Side-chain changes in a minibinder against a Rothia DUF6457 protein

The binder covered a mostly helical surface of the DUF6457 domain-containing protein from Rothia, a broad hydrophobic patch bordered by polar and charged residues. All structures and binding effects described here came from computational prediction, and none was measured in a laboratory.

Target sequence: MSKDSNELVEARLFLTTVAQHLDLDPKTVQDAMPFLLGMTKNVAHKAIRPAAPLTAFLVGLATAQASDSKTSIDVEVVRAQIVKAEAAIEEWISEQN

Starting binder, 73 residues: SDDEREKRIQKVIDAAYELREKLKEALQNGAPGDKIDGLNSLIAIIFFLLVANGVNPKRTLKVFLDTVEVLYQ

A model of the two together, with the target as the first chain:
């Protein structure tokens, strides 16, 4: 329990540093993190592990295209792209059956 | 400045490679699936952050392909 909690704290601190290097508001990254973690774990388990970074890359492109500003990420725009990506994965899975 | 931003972007790309190496080691050592999934998710979030913030996708492509290669082992 505390070991897992420490790992999550370390991940959040690391991603705060990454956000700062990219001139992003760390609060925006921290707010988006649960949705991104949920998406990447969902994709890795439902499809295959390599699909997680691939889907994150595509969601990043979609977020950039949907955003009004390149220097700020809107968490609701990110969440909308995640919803679309997860819907596509669910459709793909249903076609395999 | 553009030079300072470029150095910071390169530090983020280098961090992605460091996580890729940790992922490779964890896979080779038979680490628990939760640890593999955690590293995979962190790498994926870095790709998202780079691309969503307009870093040329070509720059992230190499570290992405290298990471996919590790995951296919």
């Amino acid at each position: 329990m505390s070991k897992d909690s420490n790992e999550l704290v370390e991940a959040r601190l690391f991603l705060t540093t990454v956000a700062q290097h990219l001139d992003l508001d760390p609060k925006t990254v921290q707010d988006a993190m649960p949705f991104l973690l949920g998406m990447t774990k969902n994709v890795a388990h439902k499809a295959i592990r390599p699909a997680a970074p691939l889907t994150a890359f595509l969601v990043g492109l979609a977020t950039a295209q949907a955003s009004d500003s390149k220097t700020s990420i809107d968490v609701e725009v990110v969440r909308a792209q995640i919803v679309k990506a997860e819907a596509a994965i669910e459709e793909w899975i249903s076609e395999q059956n | 400045s553009d030079d300072e931003r470029e150095k910071r972007i390169q530090k983020v790309i280098d961090a992605a490679y460091e996580l890729r190496e940790k992922l490779k080691e964890a896979l080779q050592n038979g680490a628990p699936g939760d640890k593999i999934d955690g590293l995979n998710s962190l790498i994926a979030i870095i790709f998202f952050l780079l691309v969503a913030n307009g870093v040329n996708p070509k720059r992230t492509l190499k570290v992405f392909l290298d990471t996919v290669e590790v995951l296919y082992q």

The binder's second helix supplied most of the interface, laying nonpolar side chains against target residues such as Leu15, Leu36, Pro53 and Gly60. Helix 1 ran along the target from Phe14 to Asp23, while helix 3 covered the stretch from Arg49 to Leu54. Each variant was made from, and compared with, the best design so far, called the template.

Variant 1. On the matter of R8K+L49V, predicted binding suffered badly. In the template, the binder's Arg8 on helix 1 formed a salt bridge with target Asp23 and a hydrogen bond to the His21 backbone, while Leu49 on helix 2 touched target Val29. The variant could not be placed reliably on the target, so its contacts offered no explanation. Neither change was kept.

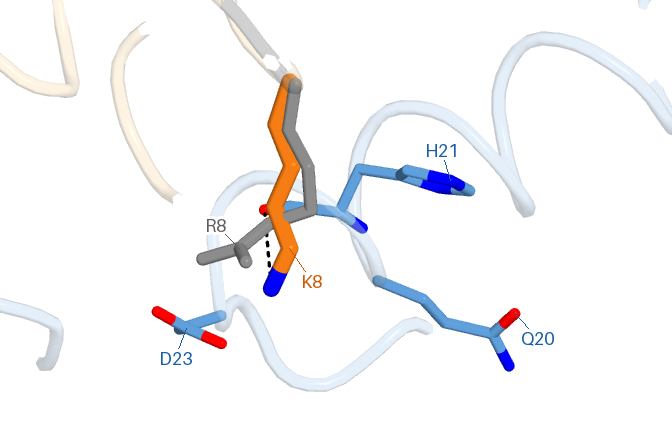
R8K near target Gln20, His21 and Asp23, with the old side chain in gray, the new one in orange and target residues in blue. In every panel, a dashed line is a polar contact in that particular model; the text goes by what most predictions agree on, which may be fewer bonds.

Variant 2. Against the template, L49V alone likely lost on binding, and by a wide margin. Valine still reached target Val29 and also met Val18 and Leu22, while the binder's Val12 lost touch with target His21. The shorter, β-branched side chain may have made the helices settle differently. Whatever the cause, a large loss did not require R8K, and Leu49 stayed.

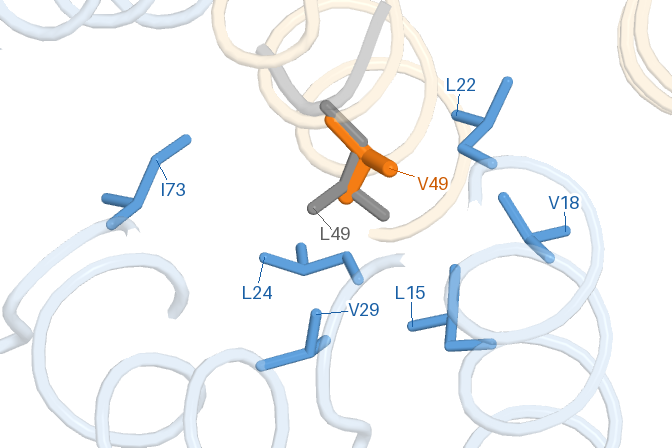
L49V among target Val18, Leu22, Leu24 and Val29.

Variant 3. With V12I in place, the target was predicted to be engaged less well than by the template. On helix 1, isoleucine met the same target residues as valine, Val18, His21 and Leu22, and the binder's Leu49 gained contact with Val18. These contacts did not explain the loss, though the extra methyl group may have crowded a filled site. Valine was retained.

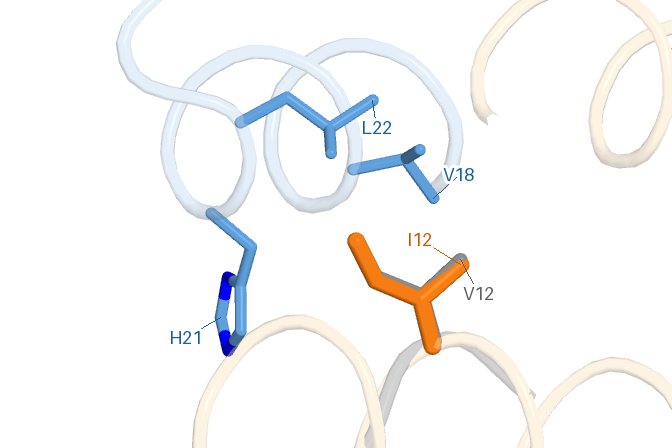
V12I beside target Val18, His21 and Leu22.

Variant 4. Under K11Q+T60S, the modelled interaction was essentially unaffected. Lys11 on helix 1 had only grazed target His21, whereas glutamine lay against it and formed a hydrogen bond. On helix 3, serine brushed target Phe57 as lightly as threonine had. A new hydrogen bond often merely replaces one to water, which may be why this one brought no advantage. The template stood.

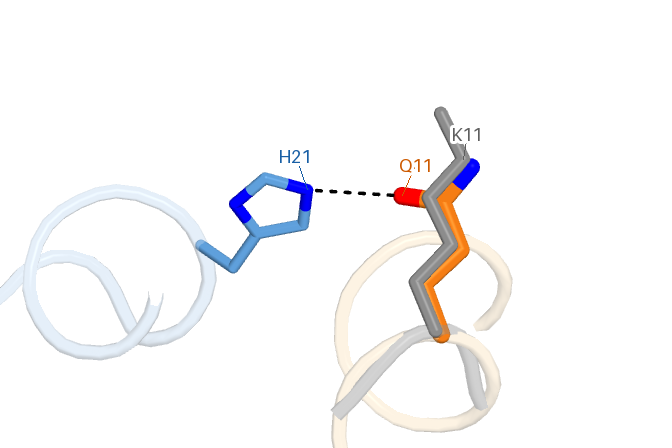
K11Q next to target His21.

Variant 5. When L71F was made, binding was expected to be better. Leucine on helix 3 had touched target Arg49, Pro50 and Pro53. Phenylalanine kept the first two, and farther along the helix the binder's Pro57 and Leu61 gained contact with target Leu61 and Phe57, respectively. Aromatic rings sit well against proline and arginine, and this one may have improved the seating of the whole helix. This variant became the template.

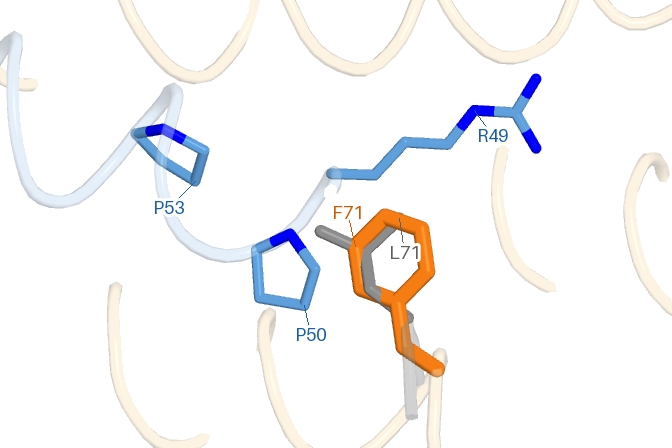
L71F with target Arg49, Pro50 and Pro53.

Variant 6. What A44S did to predicted binding was leave it much as it was. Alanine on helix 2 rested against target Pro53, and serine kept that contact while also reaching target Thr40. The site apparently had room for a small hydroxyl group but gained little from it, and alanine remained.

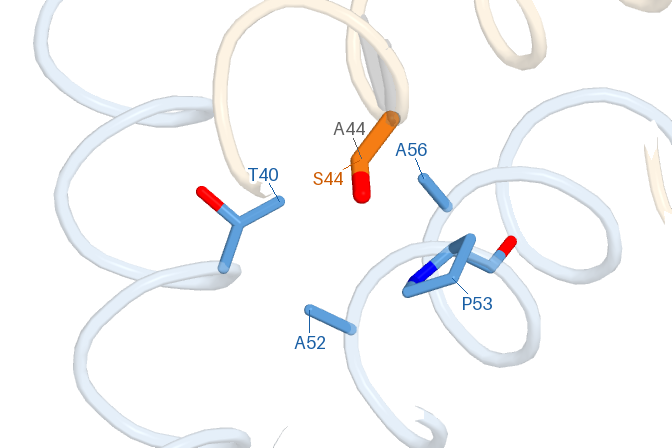
A44S among target Thr40, Ala52, Pro53 and Ala56.

Variant 7. As for N53A, computed binding improved. Asparagine at the end of helix 2 had hydrogen-bonded to the backbone of target Leu22 and touched Leu24. Alanine gave up the bond and nestled against both leucines. The binder's Leu49 gained target Val18 and Leu24, and its Arg5 bonded to the Leu22 backbone, although its Ala52 drew away from target Gly60 and Thr63. A methyl group probably suited this greasy corner better than an amide. The change was carried forward.

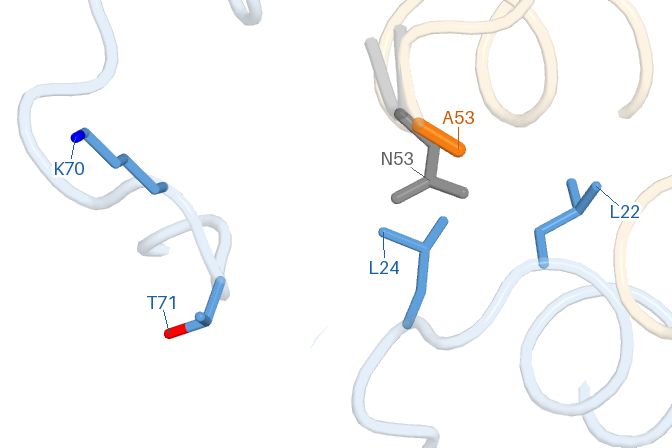
N53A near target Leu22, Leu24, Lys70 and Thr71.

Variant 8. Set against the template, F48L+Y72F likely lost on binding. Phe48 on helix 2 had spanned target Leu36, Ala56, Val59, Gly60 and Val78, and leucine fell short of Val78. On helix 3, position 72 touched target Pro50 with or without its hydroxyl, but the binder's Val68 lost that proline. A less completely filled pocket was a plausible cause, though the changes were not tested separately. Both were dropped.

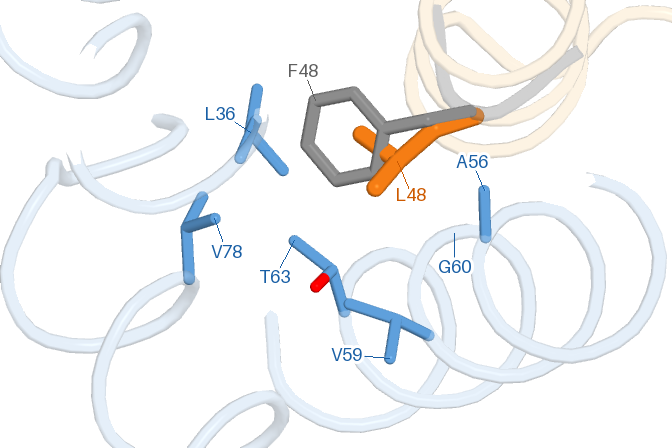
F48L among target Leu36, Ala56, Val59, Gly60 and Val78.

Variant 9. With F48I+V51Q on helix 2, the modelled binder engaged the target far worse than the template did. Isoleucine reached neither Val59 nor Val78 of the target. Glutamine kept valine's contacts with target Phe57, Gly60 and Leu61, but set a polar amide on a nonpolar surface. An underfilled pocket, the cost of stripping water from the amide, or both could account for the loss. The template was unchanged.

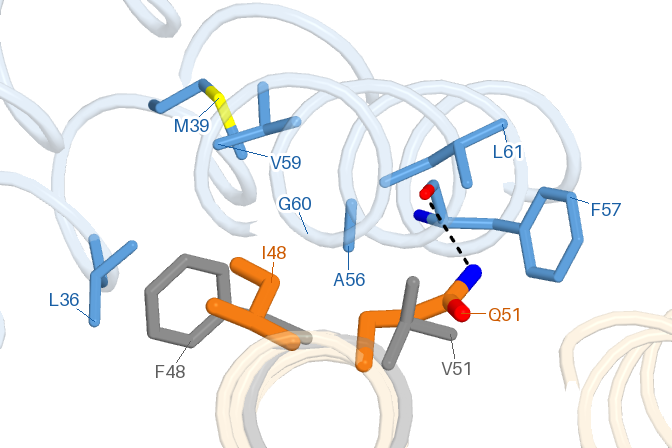
F48I+V51Q with target Leu36, Ala56, Phe57, Val59, Gly60 and Leu61.

Variant 10. Under G33D+A52V, interaction with the target was predicted to be favored. At one end of helix 2, Gly33 had scarcely reached target Arg49, and aspartate formed a salt bridge with it. At the other, valine replaced alanine's glancing contacts with closer ones to target Leu24, Gly60, Thr63 and Ile73. Charge pairing and fuller packing could each have helped, and the two changes entered the template together.

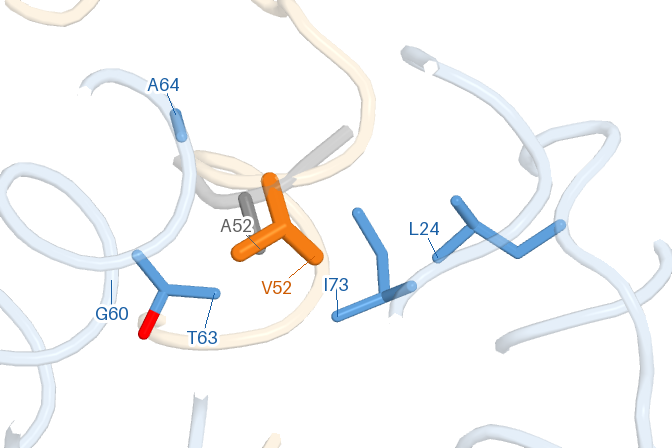
A52V among target Leu24, Gly60, Thr63, Ala64 and Ile73.

Variant 11. Once A15S+F71L was made, binding was expected to be poorer. Serine on helix 1 still touched target Phe14, and leucine on helix 3 still touched target Arg49 and Pro50. However, the binder's Leu42 lost target Ala11, and its Leu61 lost the contact with target Phe57 that had arrived with Phe71. This agreed with variant 5, although a hydroxyl beside Phe14 may also have cost something. Ala15 and Phe71 stayed.

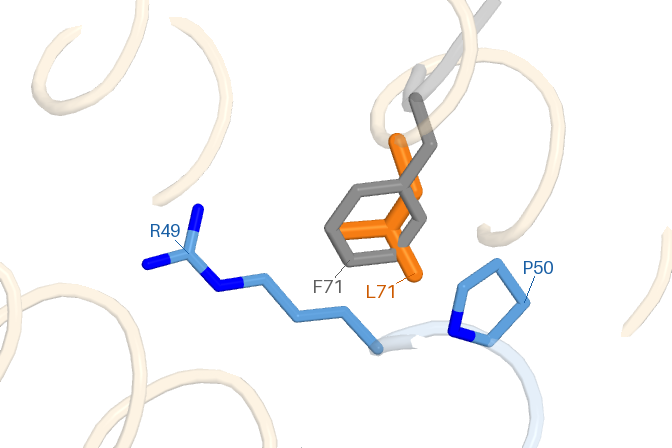
F71L beside target Arg49 and Pro50.

Variant 12. What D37W did was leave computed binding about level. Aspartate on helix 2 had made a hydrogen bond to target His45 and a salt bridge with Arg49, and tryptophan traded both for contact with target Lys41. The new packing may have offset the loss, particularly with the binder's Asp33 available to pair with Arg49. The change was not adopted.

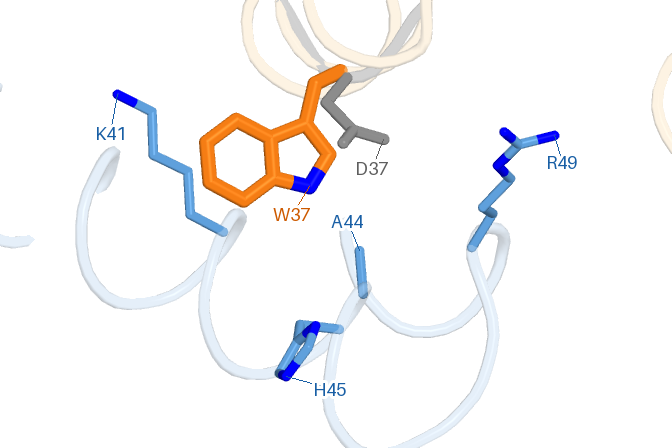
D37W near target Lys41, Ala44, His45 and Arg49.

Variant 13. In the case of A44T, predicted binding suffered. Threonine kept alanine's contacts with target Thr40 and Pro53 and added target Ala52. Along helix 2, however, Ser41 lost its hydrogen bond to target Thr40, and Phe48 and Val52 lost target Ala56 and Ile73, respectively. Since serine had been tolerated in an earlier template, the trouble was probably branched bulk nudging the helix, more than the hydroxyl. Alanine was kept.

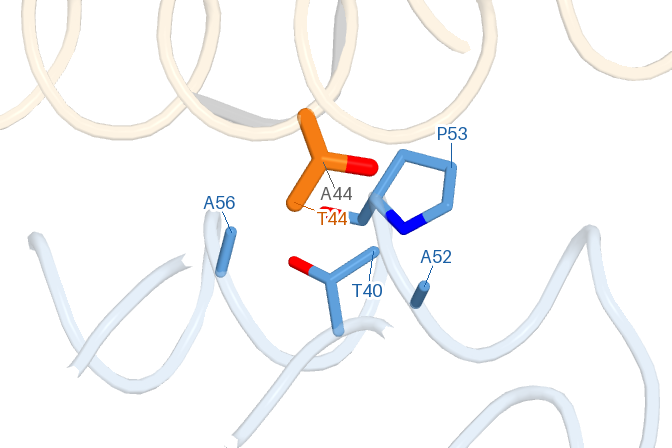
A44T among target Thr40, Ala52, Pro53 and Ala56.

Variant 14. Against the template, F64A likely won on binding. Phenylalanine on helix 3 had lain against target Pro53 and Leu54, while alanine only skimmed Leu54. The binder's Val68 now reached Leu54 and its Leu42 reached target Phe14, although Phe48 lost target Ala56. The contacts explained the gain only in part, but removing the ring may have let neighboring side chains settle closer. This variant became the template.

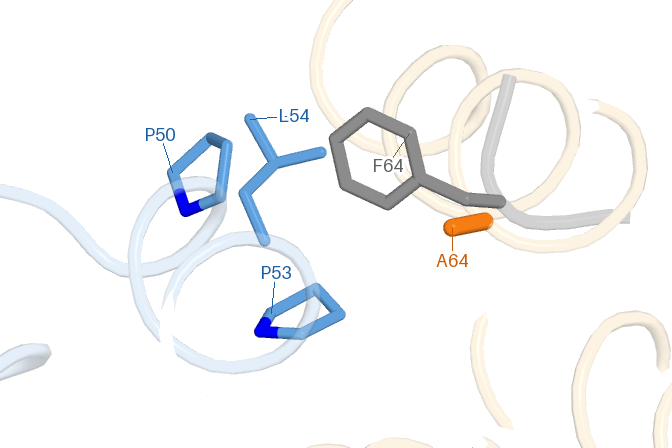
F64A with target Pro50, Pro53 and Leu54.

Variant 15. With R5H+P57H in place, the target was engaged about as well as before in the prediction. On helix 1, arginine's salt bridge with target Asp23 and hydrogen bond to the Leu22 backbone gave way to a histidine hydrogen bond with Asp23. On helix 3, His57 kept proline's contact with target Leu61 but not with Phe57. Both positions seemed tolerant, unless opposing effects cancelled, and neither change was kept.

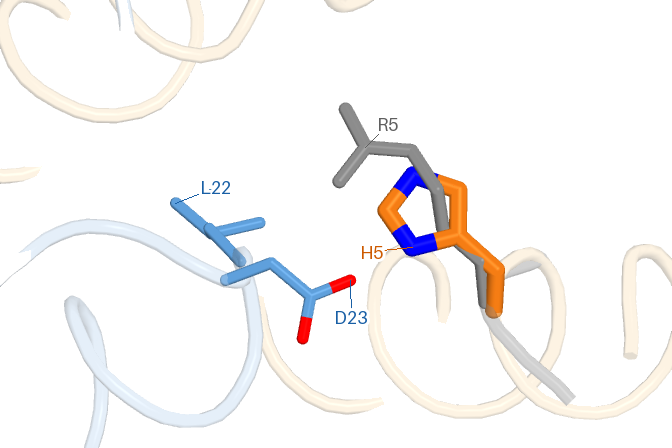
R5H beside target Leu22 and Asp23.

Variant 16. Under P57D+T60V, the computed interaction was largely unaffected. Aspartate, like histidine before it, touched target Leu61 and let go of Phe57, while valine met Phe57 as the similarly shaped threonine had. This end of helix 3 appeared to accept varied chemistry, and the template stood.

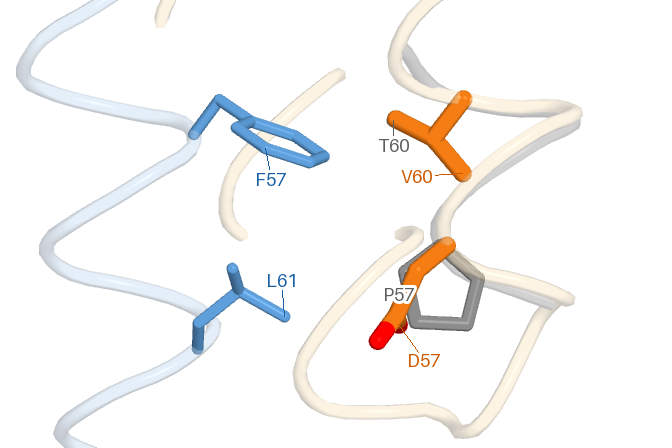
P57D+T60V with target Phe57 and Leu61.

The best design overall was variant 14, which carried G33D+A52V+N53A+F64A+L71F. It was predicted to bind far better than the starting design, and its interface was modelled with confidence.

Final sequence: SDDEREKRIQKVIDAAYELREKLKEALQNGAPDDKIDGLNSLIAIIFFLLVVAGVNPKRTLKVALDTVEVFYQ

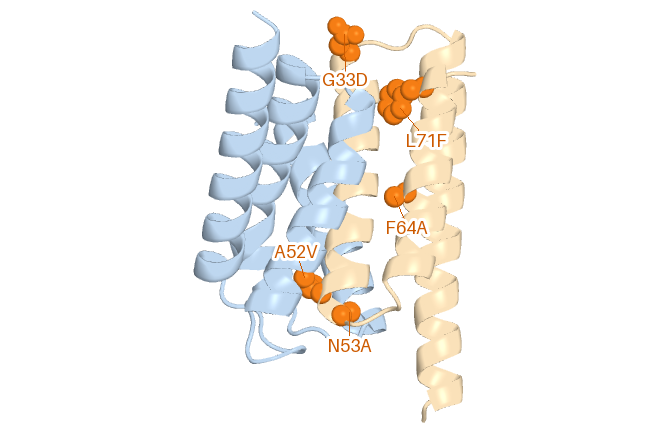
The whole final complex, with the target in pale blue, the binder in pale orange and the side chains that differ from the start as orange spheres.

For this target, the predictions favored a closely fitted, hydrophobic helix 2. Leucine at binder position 49 and alanine at 53 suited the target surface around Leu22 and Leu24. The binder's Phe48, Val51 and Val52 covered the area around target Gly60, though the evidence for these came from paired changes. Position 44 needed a small side chain, alanine or serine. On the flanking helices, the predictions preferred valine at 12, alanine at 64 and an aromatic ring at 71 against target Arg49 and Pro50.

At the rim, the best design paired its Asp33 and Asp37 with target Arg49, and its Arg5 and Arg8 with target Asp23, although positions 5 and 37 accepted the replacements tried, as did 11, 57 and 60. The predictions argued against shortening Leu49 to valine and against adding branched bulk at 12 or 44. Less certainly, they disfavored smaller aliphatic residues at 48 and polar ones at 15 or 51. Throughout, a side chain's fit with the rest of the interface appeared to matter more than how many target residues it touched.